# Tuning a minibinder against an allene oxide cyclase barrel-like domain

The binder covered a face of β-strands on the target, a gammaproteobacterial protein with an allene oxide cyclase barrel-like domain. This surface mixes hydrophobic side chains with serines and threonines, and has charged residues around its rim. All structures and outcomes here were computed, and no affinity was measured.

Target sequence: MACVILLGASTASVADSIKSKTLLTIADAKTSPAVALDLGEPGDTIGDQWLFDQPLLDAERNKIGNDSGVCTRTMVGNSSQYRWTLTLINGTIEVAGREFDQGSSAIGIVGGTGEYQHISGELISFKNSDGTYTNSYLYSGKYHQHKTASGC

Starting binder, 71 residues: SAFIDLLERATAADEETARGIIYNVILFAQREQRRNEVPVSIEKLPDGVLEIEVDGRTFRFQTPDDILAAV

Predicted starting complex, target first:
Amino acid sequence: MACVILLGASTASVADSIKSKTLLTIADAKTSPAVALDLGEPGDTIGDQWLFDQPLLDAERNKIGNDSGVCTRTMVGNSSQYRWTLTLINGTIEVAGREFDQGSSAIGIVGGTGEYQHISGELISFKNSDGTYTNSYLYSGKYHQHKTASGC
Amino acid sequence: SAFIDLLERATAADEETARGIIYNVILFAQREQRRNEVPVSIEKLPDGVLEIEVDGRTFRFQTPDDILAAV
Repeated sequence: MACVILLGASTASVADSIKSKTLLTIADAKTSPAVALDLGEPGDTIGDQWLFDQPLLDAERNKIGNDSGVCTRTMVGNSSQYRWTLTLINGTIEVAGREFDQGSSAIGIVGGTGEYQHISGELISFKNSDGTYTNSYLYSGKYHQHKTASGC
Repeated sequence: SAFIDLLERATAADEETARGIIYNVILFAQREQRRNEVPVSIEKLPDGVLEIEVDGRTFRFQTPDDILAAV
């Protein structure tokens, strides 16, 4: 396995051209593996489920919350439907999307509570070699906390 | 700045986490470049080095061939 080695970063001043926020989580599926429910006929069949409740860690491996959810097989050999909730200190984030067996998949942010009210965005998941997942969320946050003129 | 936040975390993270962050940034940037909404450039340099430039800041990572091929 080849390693990622940091070569350096420029310290040049930058203009902020990105309004989105990020959340980086490591989902510890190694410590808390998903539980398979092989419903109906044995093997890969429509309706099979994987249920999970996993600690979420930050980049320094400190626990910052949990995610919990379900993956349901909806098209054998092709894709599944995912839904999970991140439970964090200052609120929750709900995500949902179709994951294809092949290629990349975008998973949508569909709602939030607390500090994540009015959240919108997406995430991409990377499976680490140790069985955990590095999930990177790119989202717009709670822009309209204070009252403004009607603009919804 | 969101990409800068992720890339700064990649510079400070262990190799496993940094690899995941870099992969995710590449995929996000490809989507944003198709939309012409984010001035992110990604360039493969010799010897497995990936260069990412965002808002005048440049990050360089030694990146495995399988990540480079996915780009």

Each design added two binder mutations to the parent sequence, meaning the best one so far.

## 1. N24F and D55A

Binder N24, on helix 2, hydrogen-bonded to target S136 and the backbone of I124 and T134, while loop residue D55 bonded to target S17. Predicted binding deteriorated sharply, with no reliable pose. Phenylalanine cannot make the amide's bonds, a plausible cause, though D55 changed too.

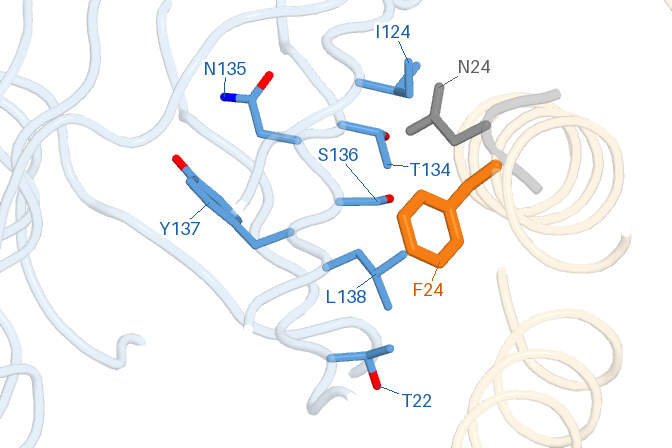
N24F near target I124, T134 and S136, with the old side chain gray, the new one orange and target residues blue. The close-ups each come from a single predicted structure, whose polar contacts are dashed; some don't hold up in repeat predictions, and the text doesn't count them.

## 2. T17I and F28L

On binder helix 2, T17 touched target I26, and F28 lay across target E122, L123, I124, S136 and L138. The pair made an equivalent binder in the prediction, and the parent stayed. In a shifted pose, I17 also reached target A59 and R61, while L28 gave up E122 and L123. Gains and losses may have cancelled.

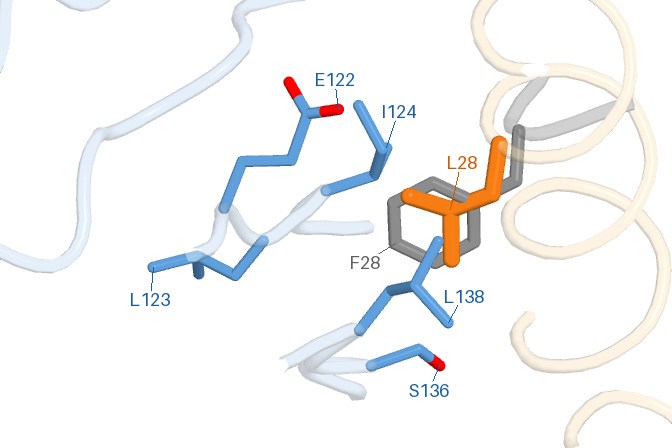
F28L beside target E122, I124 and L138.

## 3. I21D and Q62I

Binder I21 rested against target L24, and Q62 paired through its backbone with target I5. Predicted affinity fell steeply, and the complex could not be modelled with confidence. Burying a carboxylate against leucine was the likelier problem.

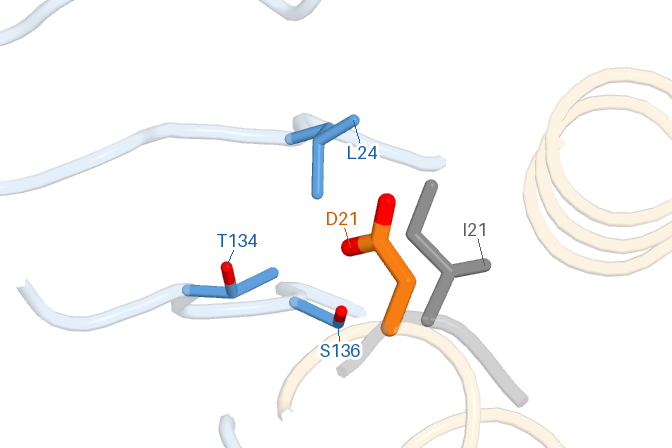
I21D laid onto the parent's pose, near target L24, T134 and S136.

## 4. N24L and F59K

Binder N24 made its hydrogen bonds to the target strands, whereas F59 only grazed target G8 and A9. This variant was predicted to bind far worse and had no dependable pose. Leucine is close to asparagine in size, which suggested that polarity mattered, although lysine might also have disturbed the binder's third strand.

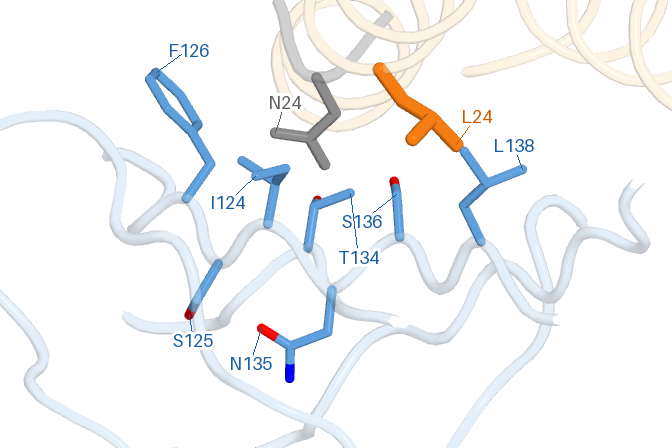
N24L near target I124, T134 and S136.

## 5. I21E and F61P

Binder I21 contacted target L24, and F61, in strand 3, contacted target V4. Modelled binding deteriorated severely, leaving the pose uncertain. An acid again faced leucine, but proline could equally have broken the strand.

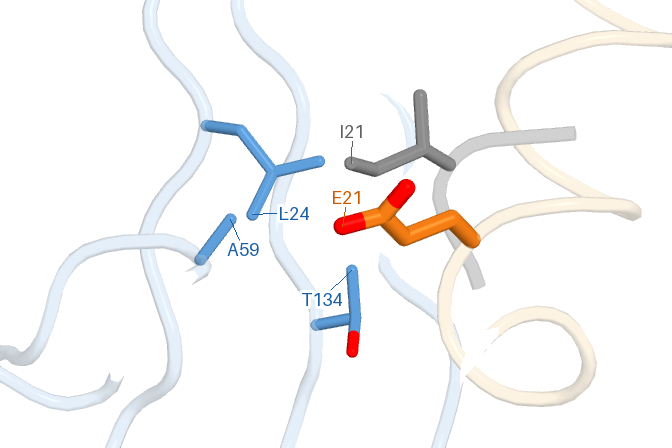
I21E near target L24, A59 and T134.

## 6. L27Y and R31W

Binder L27 and R31 both leaned on target I124, and R31 also touched A106 and formed a salt bridge with E122. The mutations made a poorer binder in the prediction, with no trustworthy pose. Two aromatic rings may have crowded this patch, and tryptophan cannot pair with the acid's charge.

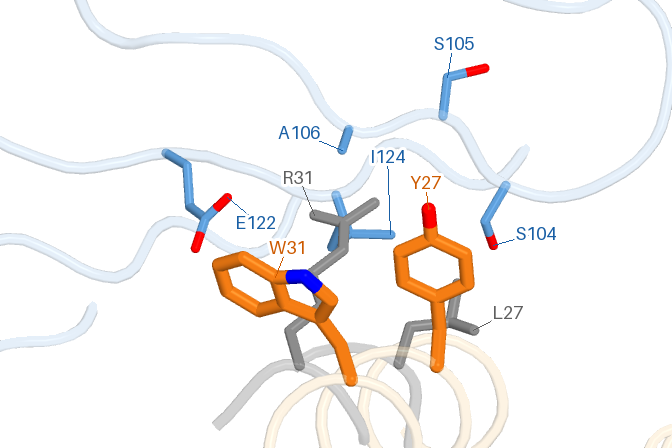
L27Y and R31W near target A106, E122 and I124.

## 7. E16P and D55K

Binder E16 sat against target N128 and hydrogen-bonded to S129, close to the like charge of D130. Binder D55 touched target A15 and bonded to S17. Computed affinity moved downward, and no convincing pose emerged. Proline would forfeit the bonds to S129, though this was also another setback involving D55.

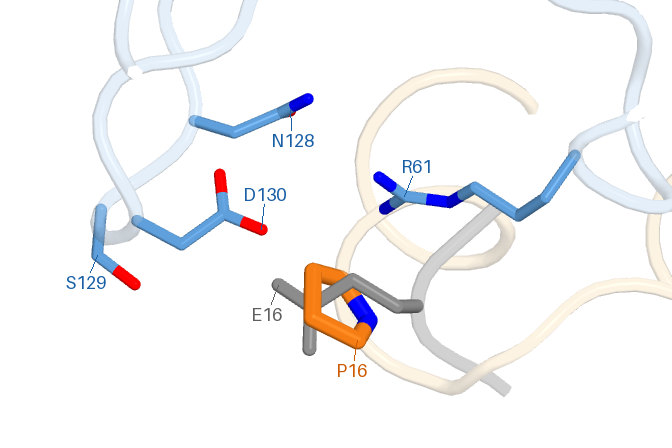
E16P beside target N128, S129 and D130.

## 8. L6M and Y23H

Binder L6, on helix 1, packed against target T22, and Y23 against target F126. This variant was predicted to bind better and became the parent sequence. M6 and H23 kept the same partners, so the contacts did not explain the gain.

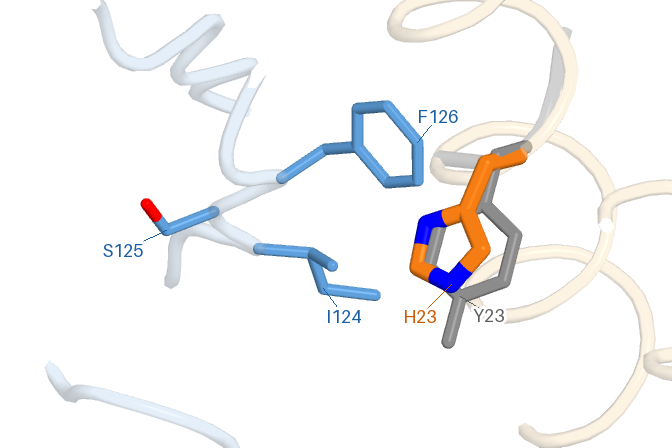
Y23H beside target I124, S125 and F126.

## 9. E15D and R19N

In the new parent, binder E15 had no stable partner and R19 merely brushed target F126. Predicted binding was essentially unchanged, so the parent was retained. Neither new residue held a contact, and the pose shifted, bringing binder R9 onto target T22. Both positions seemed peripheral.

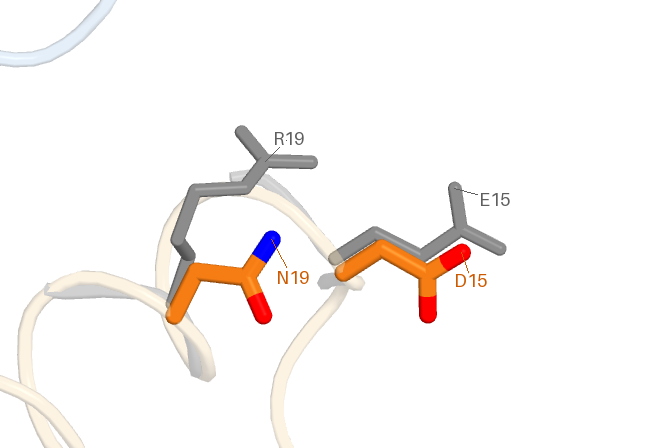
R19N and E15D, with the old binder laid onto the new pose and no target residue close enough to draw.

## 10. S1T and G56P

Neither binder loop residue, S1 or G56, engaged the target consistently. The mutations gave a comparable binder in the model and were not kept. The replacements made no lasting contacts either, which probably explained the indifference.

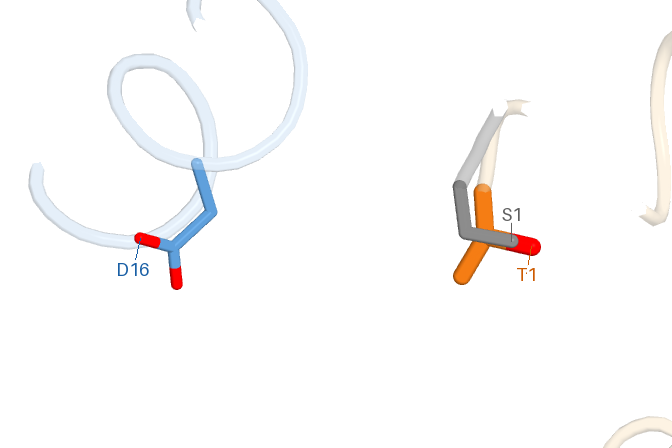
S1T near target D16.

## 11. E15V and H23D

Binder E15 lacked a regular partner, while H23 lay against target F126. Predicted affinity dropped steeply, and the binder could not be placed reliably. Tyrosine and histidine both offer that phenylalanine a ring, so a short acid was the more likely culprit.

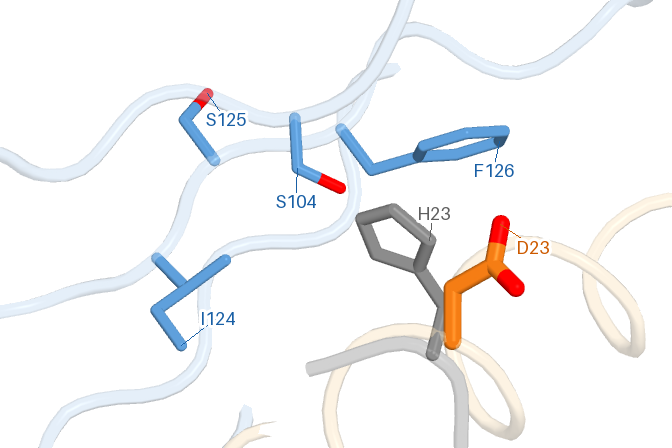
H23D near target I124 and F126.

## 12. R9L and G20M

Binder R9 lay on target L24, and G20, on helix 2, just skimmed target F126 and T134. This variant was expected to bind far worse, with its pose unresolved. Glycine may let the helix approach the sheet closely, leaving no room for methionine, though R9L could have contributed.

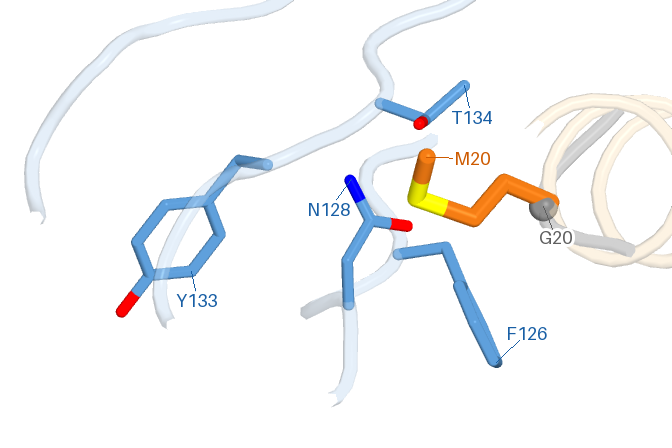
G20M laid onto the parent's pose, near target F126, N128 and T134.

## 13. S1N and A13G

Binder S1 had no persistent contact, and A13 lightly touched target A59. Computed binding deteriorated greatly, and no credible pose remained. Such sparse contacts did not account for this. Glycine might have loosened the loop between the first two helices.

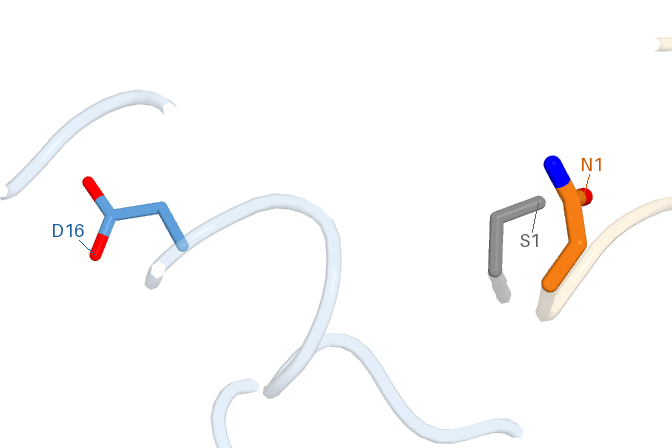
S1N near target D16.

## 14. R9Q and E32R

Binder R9 rested on target L24, while E32, on helix 2, had no steady partner. The pair made a better binder in the prediction and was carried forward. Q9 kept target L24, R32 formed a salt bridge with target E122 and touched L138, and binder A2 picked up target K21. Reversing the charge near E122 was a plausible source of the gain.

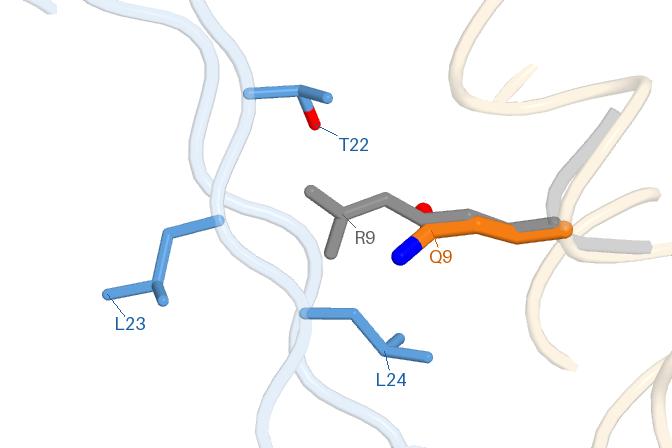
R9Q beside target T22, L23 and L24.

## 15. D14K and R31V

Binder D14 formed a salt bridge with target R61. Binder R31 formed one with target E122, packed against A106 and I124, and bonded to the backbone of S105. Modelled affinity declined, and the parent stayed. Neither replacement held a contact, and as the pose shifted, binder M6 left target T22 and binder E16 left N128. Losing both charge pairs probably hurt, though their shares could not be separated.

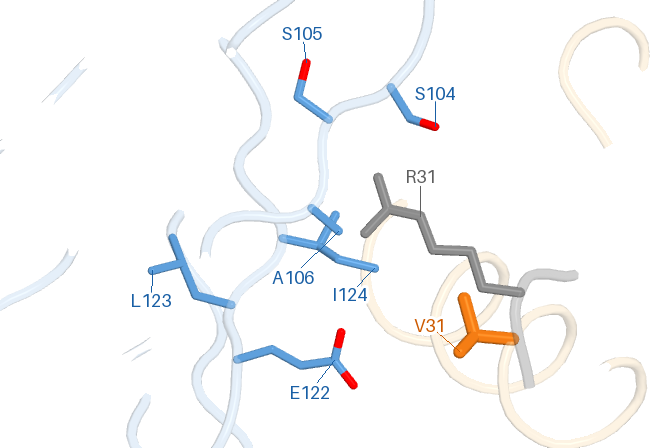
R31V near target S105, A106, E122 and I124.

## 16. T17I and V38T

Binder T17 touched target I26 and now also hydrogen-bonded to R61, while V38 had no stable contact. This variant was predicted to bind better and became the parent sequence. The pose shifted, and I17 packed against target I26, A59 and R61, whereas T38 stayed unengaged. Broader nonpolar packing may have helped, but the same contacts brought no net gain in design 2, so the partner mutation or the background probably mattered.

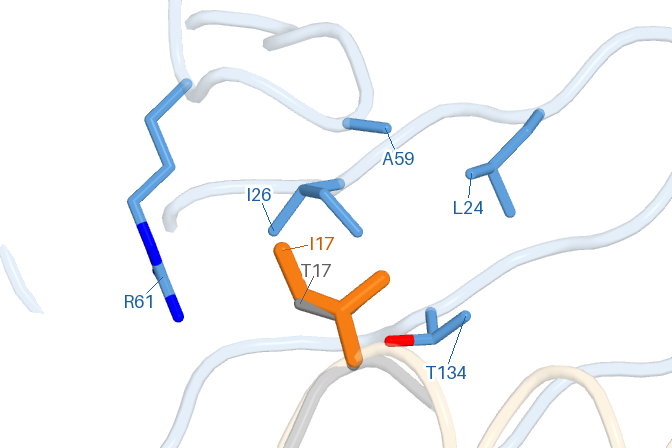
T17I among target I26, A59 and R61.

## 17. A18R and F28L

Binder A18 made no consistent contact, and F28 spanned target E122, L123, I124, S136 and L138. Predicted binding improved, and both mutations were kept. R18 found no steady partner, while L28 retained target E122, I124 and L138. The contacts offered no clear explanation, and since F28L was also part of the neutral design 2, leucine could only be called tolerated.

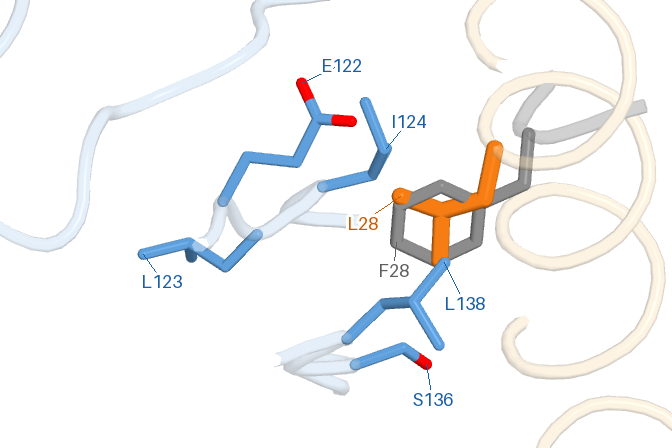
F28L beside target E122, I124 and L138.

## The resulting binder and what the target favors

Design 17 was the best overall, with a confident modelled interface and far better predicted binding than the start. It carried L6M, R9Q, T17I, A18R, Y23H, F28L, E32R and V38T.

Final binder: SAFIDMLEQATAADEEIRRGIIHNVILLAQRRQRRNETPVSIEKLPDGVLEIEVDGRTFRFQTPDDILAAV

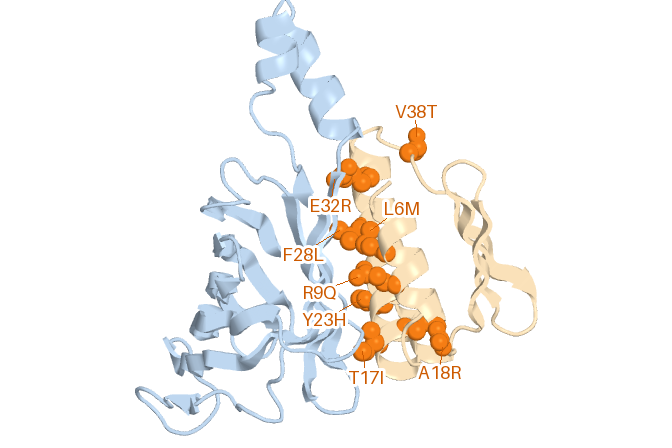
The whole final complex, with the target pale blue, the binder pale orange and side chains that differ from the start as orange spheres.

Because mutations always came in pairs, preferences at single positions remain inferences. The predictions favored an interface carried by binder helix 2, with an asparagine at position 24 bonding to target S136 and the backbone of I124 and T134. Around it they favored glycine at binder position 20, a ring at 23 against target F126, and aliphatic side chains at 17, 21, 27 and 28 over target I26, L24, I124 and L138. Binder helix 1 added M6 on target T22 and Q9 on target L24.

At the rim, the models favored complementary polar groups: binder D14 opposite target R61, binder E16 bonding to target S129, and binder R31 opposite target E122. Binder R32 also suited that edge, although in the final model it only packed against target L138.

The changes to avoid, on these predictions, were hydrophobic replacements for binder N24, acids at 21 or 23, added bulk at 20 or at 27 and 31, and loss of the rim salt bridges. Proline at 16 or 61 and glycine at 13 also appeared only in designs predicted to bind worse.